Engineer: The target is a putative secreted protein from Marinomonas, possibly just one domain of it. The site mixes tryptophans and aliphatic side chains with charged and polar groups. How does a 67-residue minibinder cover the greasy parts without burying polar groups unpaired?

Target sequence: MLKKIPLTSCEKIWERFKSSDEANEIVDLSSEPSVIINSLLEAGLYQDLVHFYCHALPMRETIWWCVCSIELRQDVLTKAELSLFDVCKDWVREPQEPKRRYIEKQMQQLKNESFVRWLAQGVVWNGSGSIAEISLPVVMPAEFLYSKAIAGAINTAAVLPEWKGRDKFYKQAFASAFDIAQGGKGIIN

Starting binder: MDELIDELYEFFESLMKKLLKAYIKQLKKEGKGLSDDGIKDFKEFLKFLRRFLKDAKEIFEELRKKL

A model of the two together, with the target as the first chain:
């Protein structure tokens, strides 16, 4: 049983996202999470597996996994992306509302093509505070909206700047996710 | 709000263009016609993009429920 996904079956997790038809044909939702993880991995259904982890792990662990995954691409980040990434990393280590709102402001200064901006979107949508402007009535994000943002970040990081390196990225990211699910730090090296 | 949804639409559209440009750049760099492996790789890329569009649609649907 995975320490951070302590469920005996996966029906509740599977309800949280829209899986592919291929994933639906091969999974047995009565199985524990580790069985589903292995089924998706063996079938090469990596986008489904990213969503599974993002919707199965607790919020901080999901965002931390994204941090670990983006570190695999740290060499391709611009100075602006690194700055935002560092603030997001600080937030996940010590969540505070002023940091969340600072990240929200800083992410607007990035170009729209950045997977670091998707990470920041996940932090903003984590569920601890309003996604409306401060002067407006509170609007809380839908449950698991952060999971979808983080899945976007990881899937984007897997294929940018090059499509060709995606399998190596996914293998390293999934090793990190499994370590986190077992209660580890997600640092494979 | 409408402004948040518009920003996310522009963000998603820009990201999709970047993914397509990256794939086209890779094809030009390799300079090869489509072999059986090349055709298989292209189909995998299209499948990836289709799923990416589906994921984006889901995010918009969840946001619209809050508005």
């Amino acid at each position: 049983m995975l320490k951070k996904i302590p469920l005996t079956s996966c029906e509740k997790i599977w309800e949280r996202f829209k899986s592919s038809d291929e994933a639906n044909e091969i999974v047995d939702l009565s199985s524990e999470p580790s069985v589903i993880i292995n089924s998706l991995l063996e079938a090469g259904l990596y986008q489904d597996l990213v969503h599974f982890y993002c919707h199965a792990l607790p919020m901080r662990e999901t965002i931390w996994w994204c941090v670990c995954s983006i570190e695999l691409r740290q060499d391709v980040l611009t100075k602006a992306e690194l700055s935002l990434f560092d603030v997001c990393k600080d937030w996940v280590r010590e969540p505070q509302e002023p940091k969340r709102r600072y990240i929200e402001k800083q992410m607007q200064q990035l170009k729209n093509e950045s997977f670091v901006r998707w990470l920041a979107q996940g932090v903003v949508w984590n569920g601890s505070g309003s996604i409306a402007e401060i002067s407006l009535p509170v609007v809380m994000p839908a449950e698991f909206l952060y999971s979808k943002a983080i899945a976007g970040a990881i899937n984007t990081a897997a294929v940018l700047p090059e499509w060709k390196g995606r399998d190596k990225f996914y293998k390293q990211a999934f090793a990190s996710a499994f370590d986190i699910a077992q209660g580890g730090k997600g640092i494979i090296n | 709000m409408d402004e948040l949804i518009d920003e996310l639409y522009e963000f998603f559209e820009s990201l999709m263009k970047k993914l397509l440009k990256a794939y086209i750049k890779q094809l030009k760099k390799e300079g090869k016609g489509l072999s059986d492996d090349g055709i298989k790789d292209f189909k995998e890329f299209l499948k990836f993009l289709r799923r990416f569009l589906k994921d984006a649609k889901e995010i918009f649907e969840e946001l619209r429920k809050k508005l």

Analyst: It lays two helices across the site, with hydrophobic residues against target W118, W125 and W163 and salt bridges nearby. Every structure and binding outcome here is a computer prediction, not a measurement.

Engineer: Should E10R+E44D be avoided?

Analyst: Not necessarily; it is predicted to be neutral. Binder position 10, in the first helix, loses only a glancing contact with target N112. In the second helix, the shorter D44 gives up the salt bridge to target R166, which suggests that pairing is dispensable.

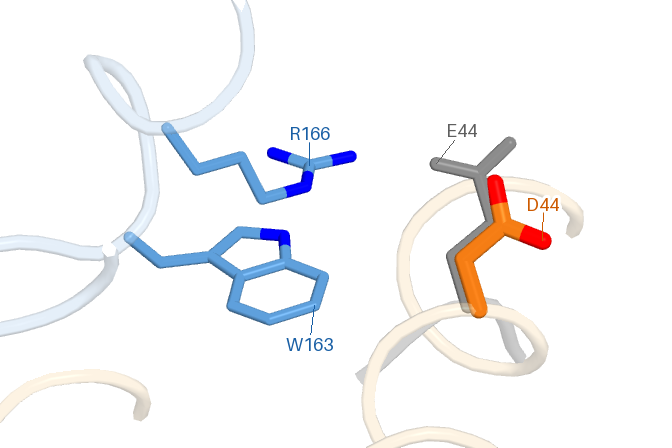
Binder edit E44D beside target W163 and R166, with the old side chain gray, the new one orange and target residues blue. These views use one predicted model apiece and draw its polar contacts as dashes; the discussion ignores those that don't recur across predictions.

Engineer: How does F52L+E58F+L63V compare with the best design so far?

Analyst: Its predicted affinity matches closely. In the second helix, position 52 stays marginal, F58 lies against target K18 and K148 without glutamate's salt bridge, and the smaller V63 keeps target W125 but loses L145. Two first-helix contacts with tryptophans also go. The contacts don't explain why these losses cost so little.

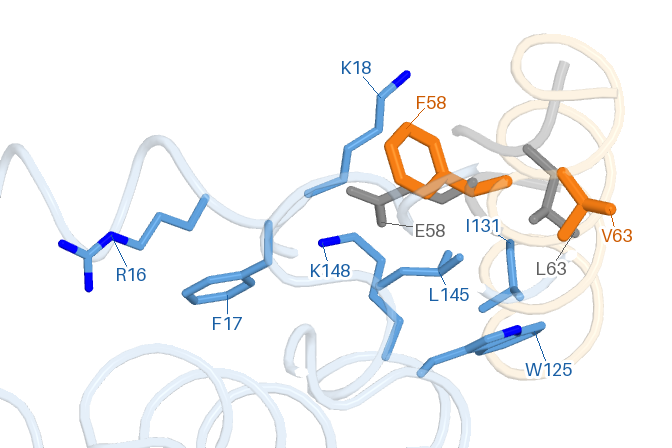
Binder edits E58F and L63V near target K18, W125, L145 and K148.

Engineer: Does E10M weaken or strengthen binding?

Analyst: Neither; the prediction is steady. Like arginine before it, methionine finds no lasting partner, so binder position 10 seems to lie outside the working interface.

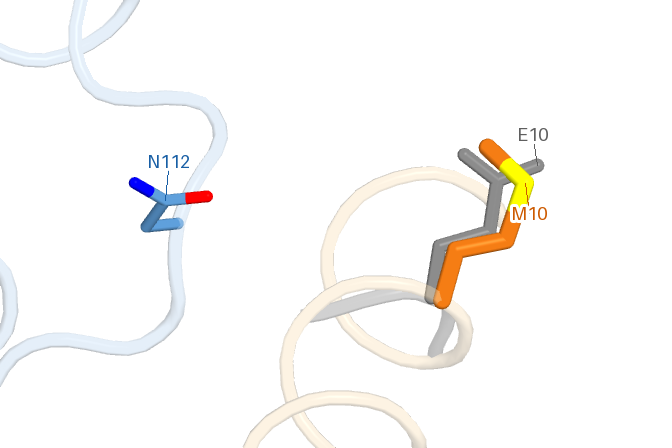
Binder edit E10M with target N112.

Engineer: Tell me plainly whether E58N helps or harms.

Analyst: Neither, really, in the prediction. Asparagine still rests on target K18 but loses both the packing and the salt bridge with target K148. As with phenylalanine, the negative charge appears unnecessary.

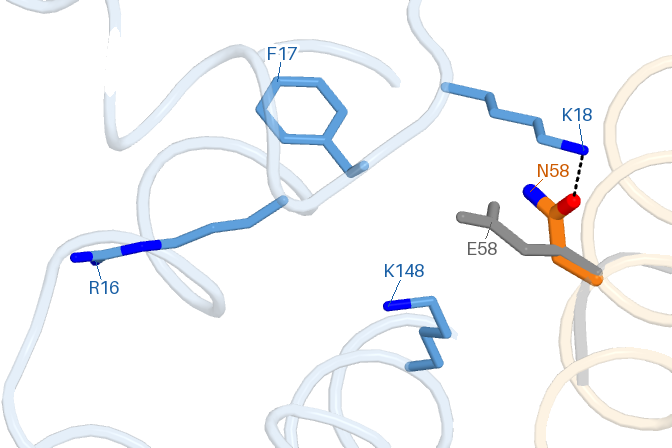
Binder edit E58N near target K18 and K148.

Engineer: Would F11Y leave the binder binding any differently?

Analyst: No, essentially no differently, as modelled. This first-helix ring stays on target R117 and W118, trades N112 for E113, and gains a hydrogen bond to R117. That bond may only repay the cost of taking the hydroxyl out of water.

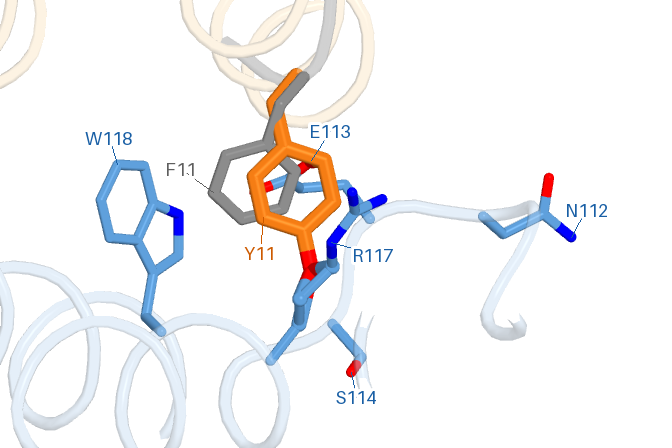
Binder edit F11Y among target N112, E113, R117 and W118.

Engineer: Is E62I+K66Q likely to be harmful?

Analyst: No, it is predicted to be beneficial, and becomes the best design so far. Near the second helix's end, I62 keeps target K148 and swaps A142 for L145, a natural partner for a hydrophobic side chain. Q66 retains lysine's packing on target P141 and A142 and adds hydrogen bonds to the backbone of M140 and A142. Either edit could explain the gain, which comes despite binder E58 losing its salt bridge and binder L63 leaving target L145.

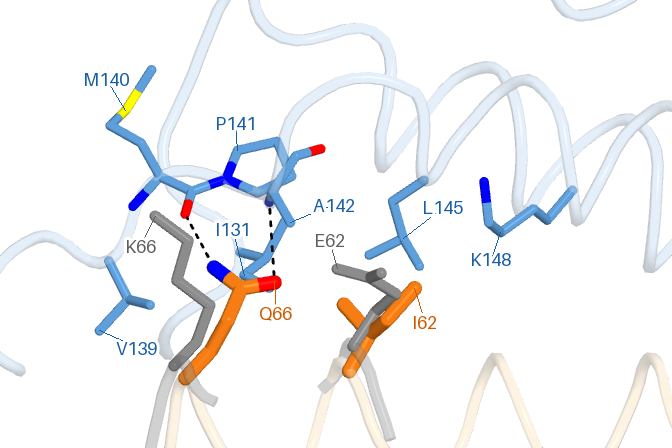
Binder edits K66Q and E62I near target M140, P141, A142, L145 and K148.

Engineer: Should the binder's K18N be avoided?

Analyst: Not necessarily; predicted binding holds. Asparagine in this first-helix position touches target E113 and L160 just as lysine does, so the positive charge seems to contribute little.

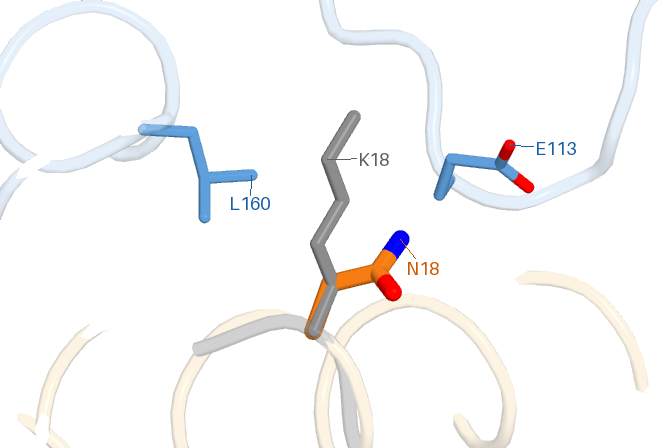
Binder edit K18N with target E113 and L160.

Engineer: How does E10Q+K29R compare with the best design so far?

Analyst: It is expected to bind about equally. Both edits are in the first helix: Q10 still only grazes target N112, and R29 preserves lysine's salt bridge to target E162. The interface chemistry hardly changes.

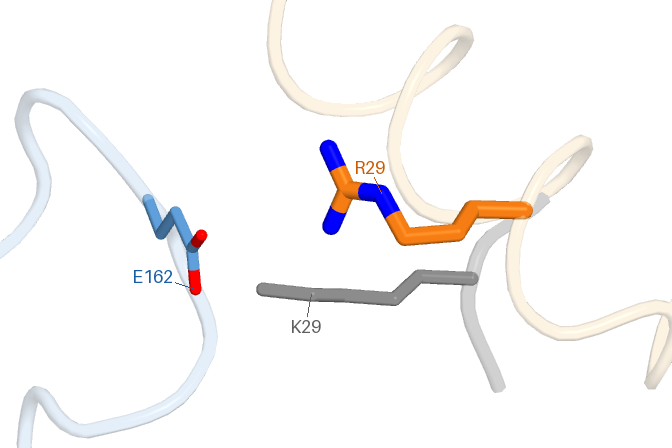
Binder edit K29R with target E162.

Engineer: Does L15Q+F48W+K54S weaken or strengthen binding?

Analyst: It strengthens predicted binding, and all three edits carry forward. In the first helix, L15 rests on target E113 and T156, whereas Q15 sits against S114 and hydrogen-bonds to W118 and the E113 backbone. In the second, W48 keeps phenylalanine's contacts with target Q47, N155, V159 and W163 and adds a hydrogen bond to Y170, something phenylalanine's ring cannot offer. S54 drops faint contacts with target K18 and S19. Well-paired polar groups plausibly explain the gain, but no candidate separates the edits.

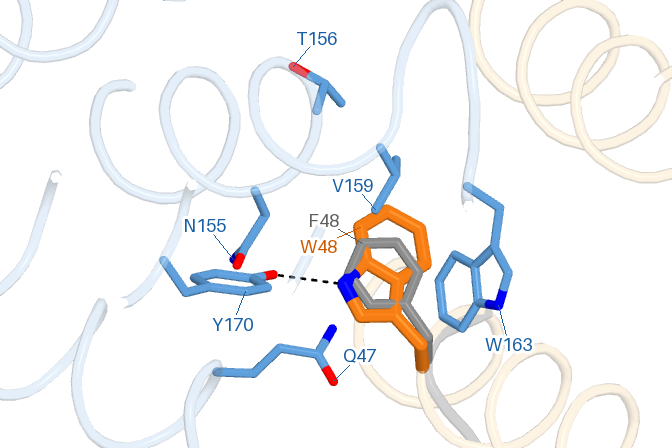
Binder edit F48W among target Q47, N155, V159, W163 and Y170.

Engineer: Plainly, does E30Y help or harm?

Analyst: Neither, by the prediction. This first-helix position exchanges a salt bridge with target K164 for packing against the same lysine. A ring along the lysine's carbon chain may be worth about as much as the charge pair.

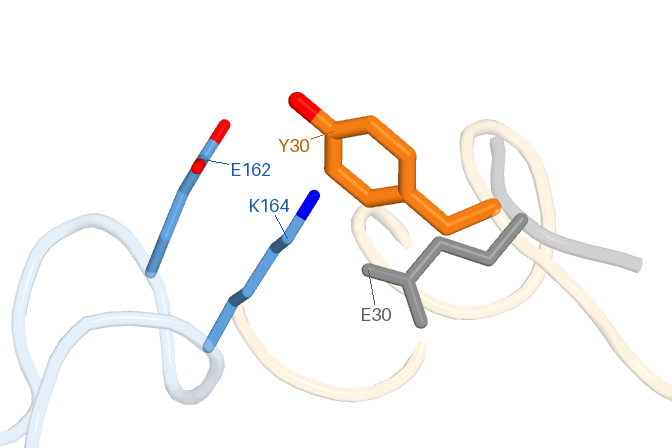
Binder edit E30Y near target E162 and K164.

Engineer: Would L4V+F45M bind any differently from the best design so far?

Analyst: Yes, more weakly, as computed. V4, early in the first helix, loses a slight touch on target I131. M45, in the second, still meets target W163, but a flexible chain may fit that tryptophan less well than a ring does. The contacts change too little to settle the cause.

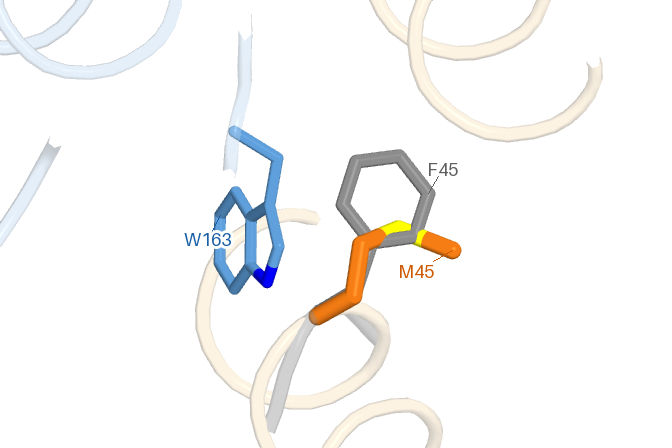
Binder edit F45M with target W163.

Engineer: Is M1L+R50K+F60L likely to be harmful?

Analyst: No, it is predicted to be neutral. Binder positions 50 and 60, in the second helix, have no lasting target contact before or after. At the binder's tip, L1 loses methionine's contact with target V139, apparently at little cost.

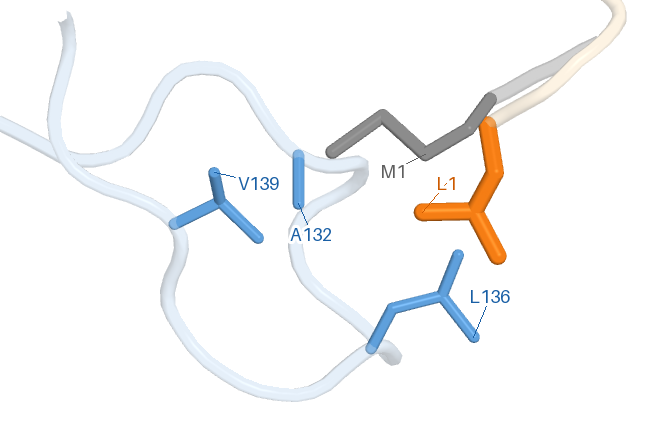
Binder edit M1L near target A132, L136 and V139.

Engineer: Should E7D+Q15R+I59L be avoided?

Analyst: Yes, predicted binding drops sharply. Binder position 7 remains marginal, and L59 keeps target W118 and W125 while trading K148 for L145. R15 retains the hydrogen bond to the target's E113 backbone but loses the one to W118 and the packing on S114. Nearby, binder F11 leaves target R117, and binder S14 loses a hydrogen bond to target N112. A long, charged arginine may disrupt this cluster, though the other edits could contribute.

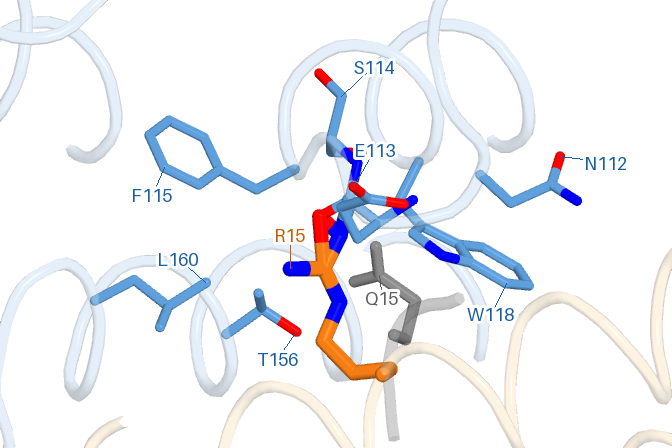
Binder edit Q15R among target E113, S114, W118 and T156.

Engineer: How does L63M compare with the best design so far?

Analyst: It outperforms it in predicted affinity and takes its place. Leucine here touches only target W125, while methionine also reaches I131 and L145. Its longer, flexible chain probably fills this hydrophobic patch more completely. As a lone edit, it earns the credit.

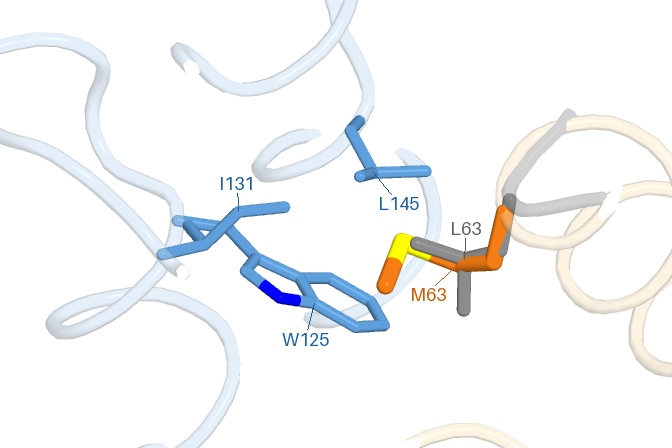
Binder edit L63M with target W125, I131 and L145.

Engineer: Does A22K weaken or strengthen binding?

Analyst: It weakens binding in the prediction. Alanine in the first helix just brushes target L160 and P161. Lysine presses against L160, while binder Q15 and K18 lose hydrogen bonds to target S114 and the N112 backbone. The added bulk may nudge the helix out of position.

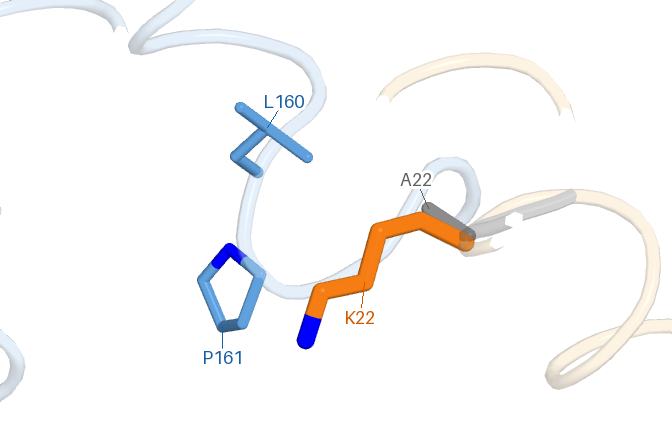
Binder edit A22K near target L160 and P161.

Engineer: Tell me whether K47H helps or harms.

Analyst: Neither, as modelled. In the second helix, lysine's salt bridge to target E22 gives way to a faint contact from the shorter, mostly uncharged histidine. This charge pair also looks expendable.

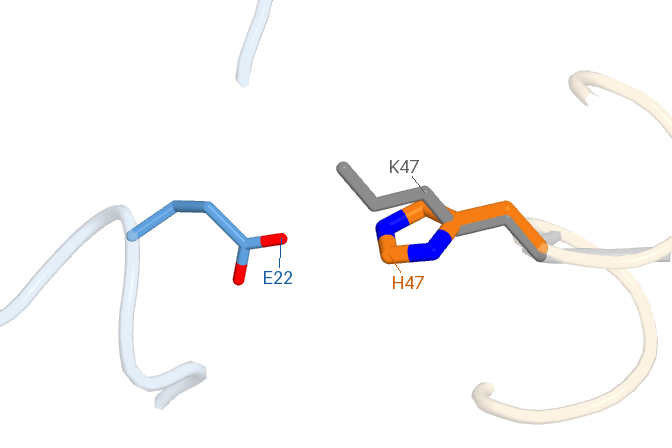
Binder edit K47H with target E22.

Engineer: Would K18L+D55Q+I62W change how the binder binds?

Analyst: Yes, it is predicted to bind far more weakly. L18 keeps target L160 but loses S114 and the hydrogen bond to the N112 backbone. Q55 keeps aspartate's bond to target H51 and adds one to the target's K18 backbone. W62 holds target L145 but swaps K148 for A142, and neighboring binder M63 comes off target W125. Crowding by tryptophan is plausible, as is harm from the lost polar contact; the edits cannot be disentangled.

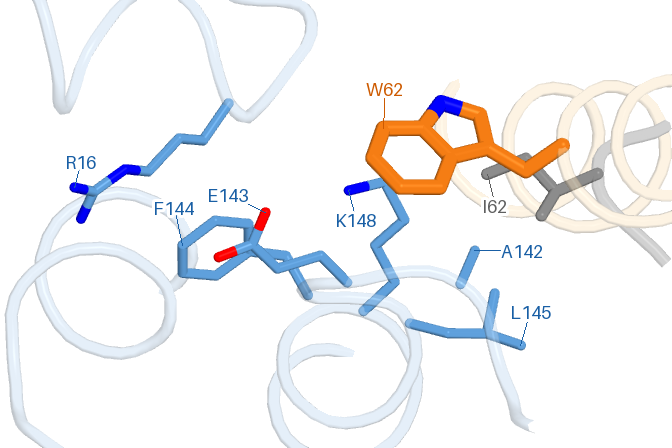
Binder edit I62W near target A142, L145 and K148.

Engineer: Is M1L+S14R likely to be harmful?

Analyst: Yes, it is expected to harm binding. L1 loosens methionine's hold on target A132 and L136. In the first helix, S14 only skims target K111 and N112; R14 forms a salt bridge with E113 but approaches the like-charged R117, and binder Q15 loses its hydrogen bonds to target E113 and S114. M1L appears in an earlier neutral candidate, so arginine is the likelier cause, although the surrounding design differs.

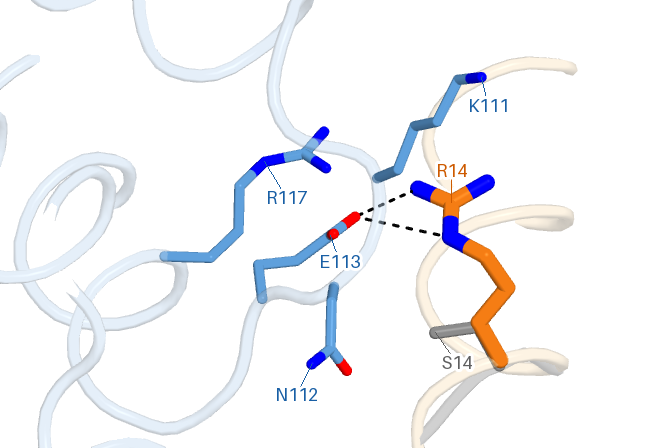
Binder edit S14R among target K111, N112, E113 and R117.

Engineer: Which design is best overall?

Analyst: The one carrying L15Q+F48W+K54S+E62I+L63M+K66Q. It is predicted to bind far better than the start, with a confidently modelled interface.

Final binder: MDELIDELYEFFESQMKKLLKAYIKQLKKEGKGLSDDGIKDFKEFLKWLRRFLSDAKEIFEIMRKQL

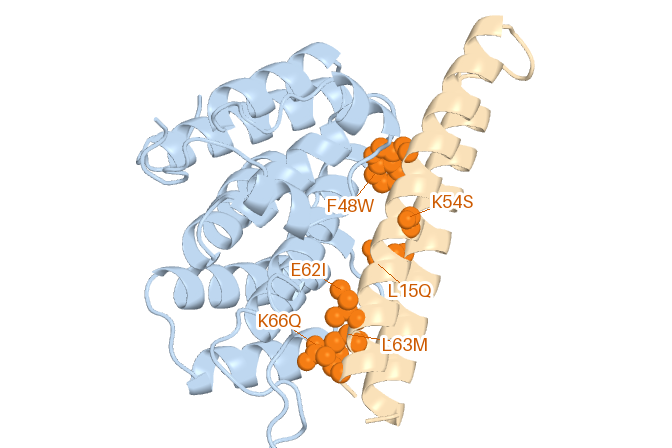
The final complex, with the target pale blue, the binder pale orange and side chains that differ from the start as orange spheres.

Engineer: What does this target want from a binder?

Analyst: The predictions favor close hydrophobic packing combined with uncharged hydrogen-bonding side chains. Binder F11, F12, F52 and I59 cover target W118, and Y23, F45 and W48 surround target W163. Methionine at binder position 63 suits the target's W125, I131 and L145 patch, with isoleucine alongside at 62. Glutamines at binder positions 15 and 66 pair with the target's backbone, and tryptophan at 48 reaches target Y170. Of the adopted edits, only L63M is supported on its own.

The salt bridges from binder positions 30, 44, 47 and 58 each seem optional, and position 10 is tolerant. The predictions favor keeping binder position 22 small. Less certainly, because these edits come in groups, they argue against arginine at 14 or 15, losing the ring at 45, and the combination of leucine at 18, glutamine at 55 and tryptophan at 62. A new contact seems a poor bargain when it disturbs the hydrogen bonds around target N112, E113 and S114.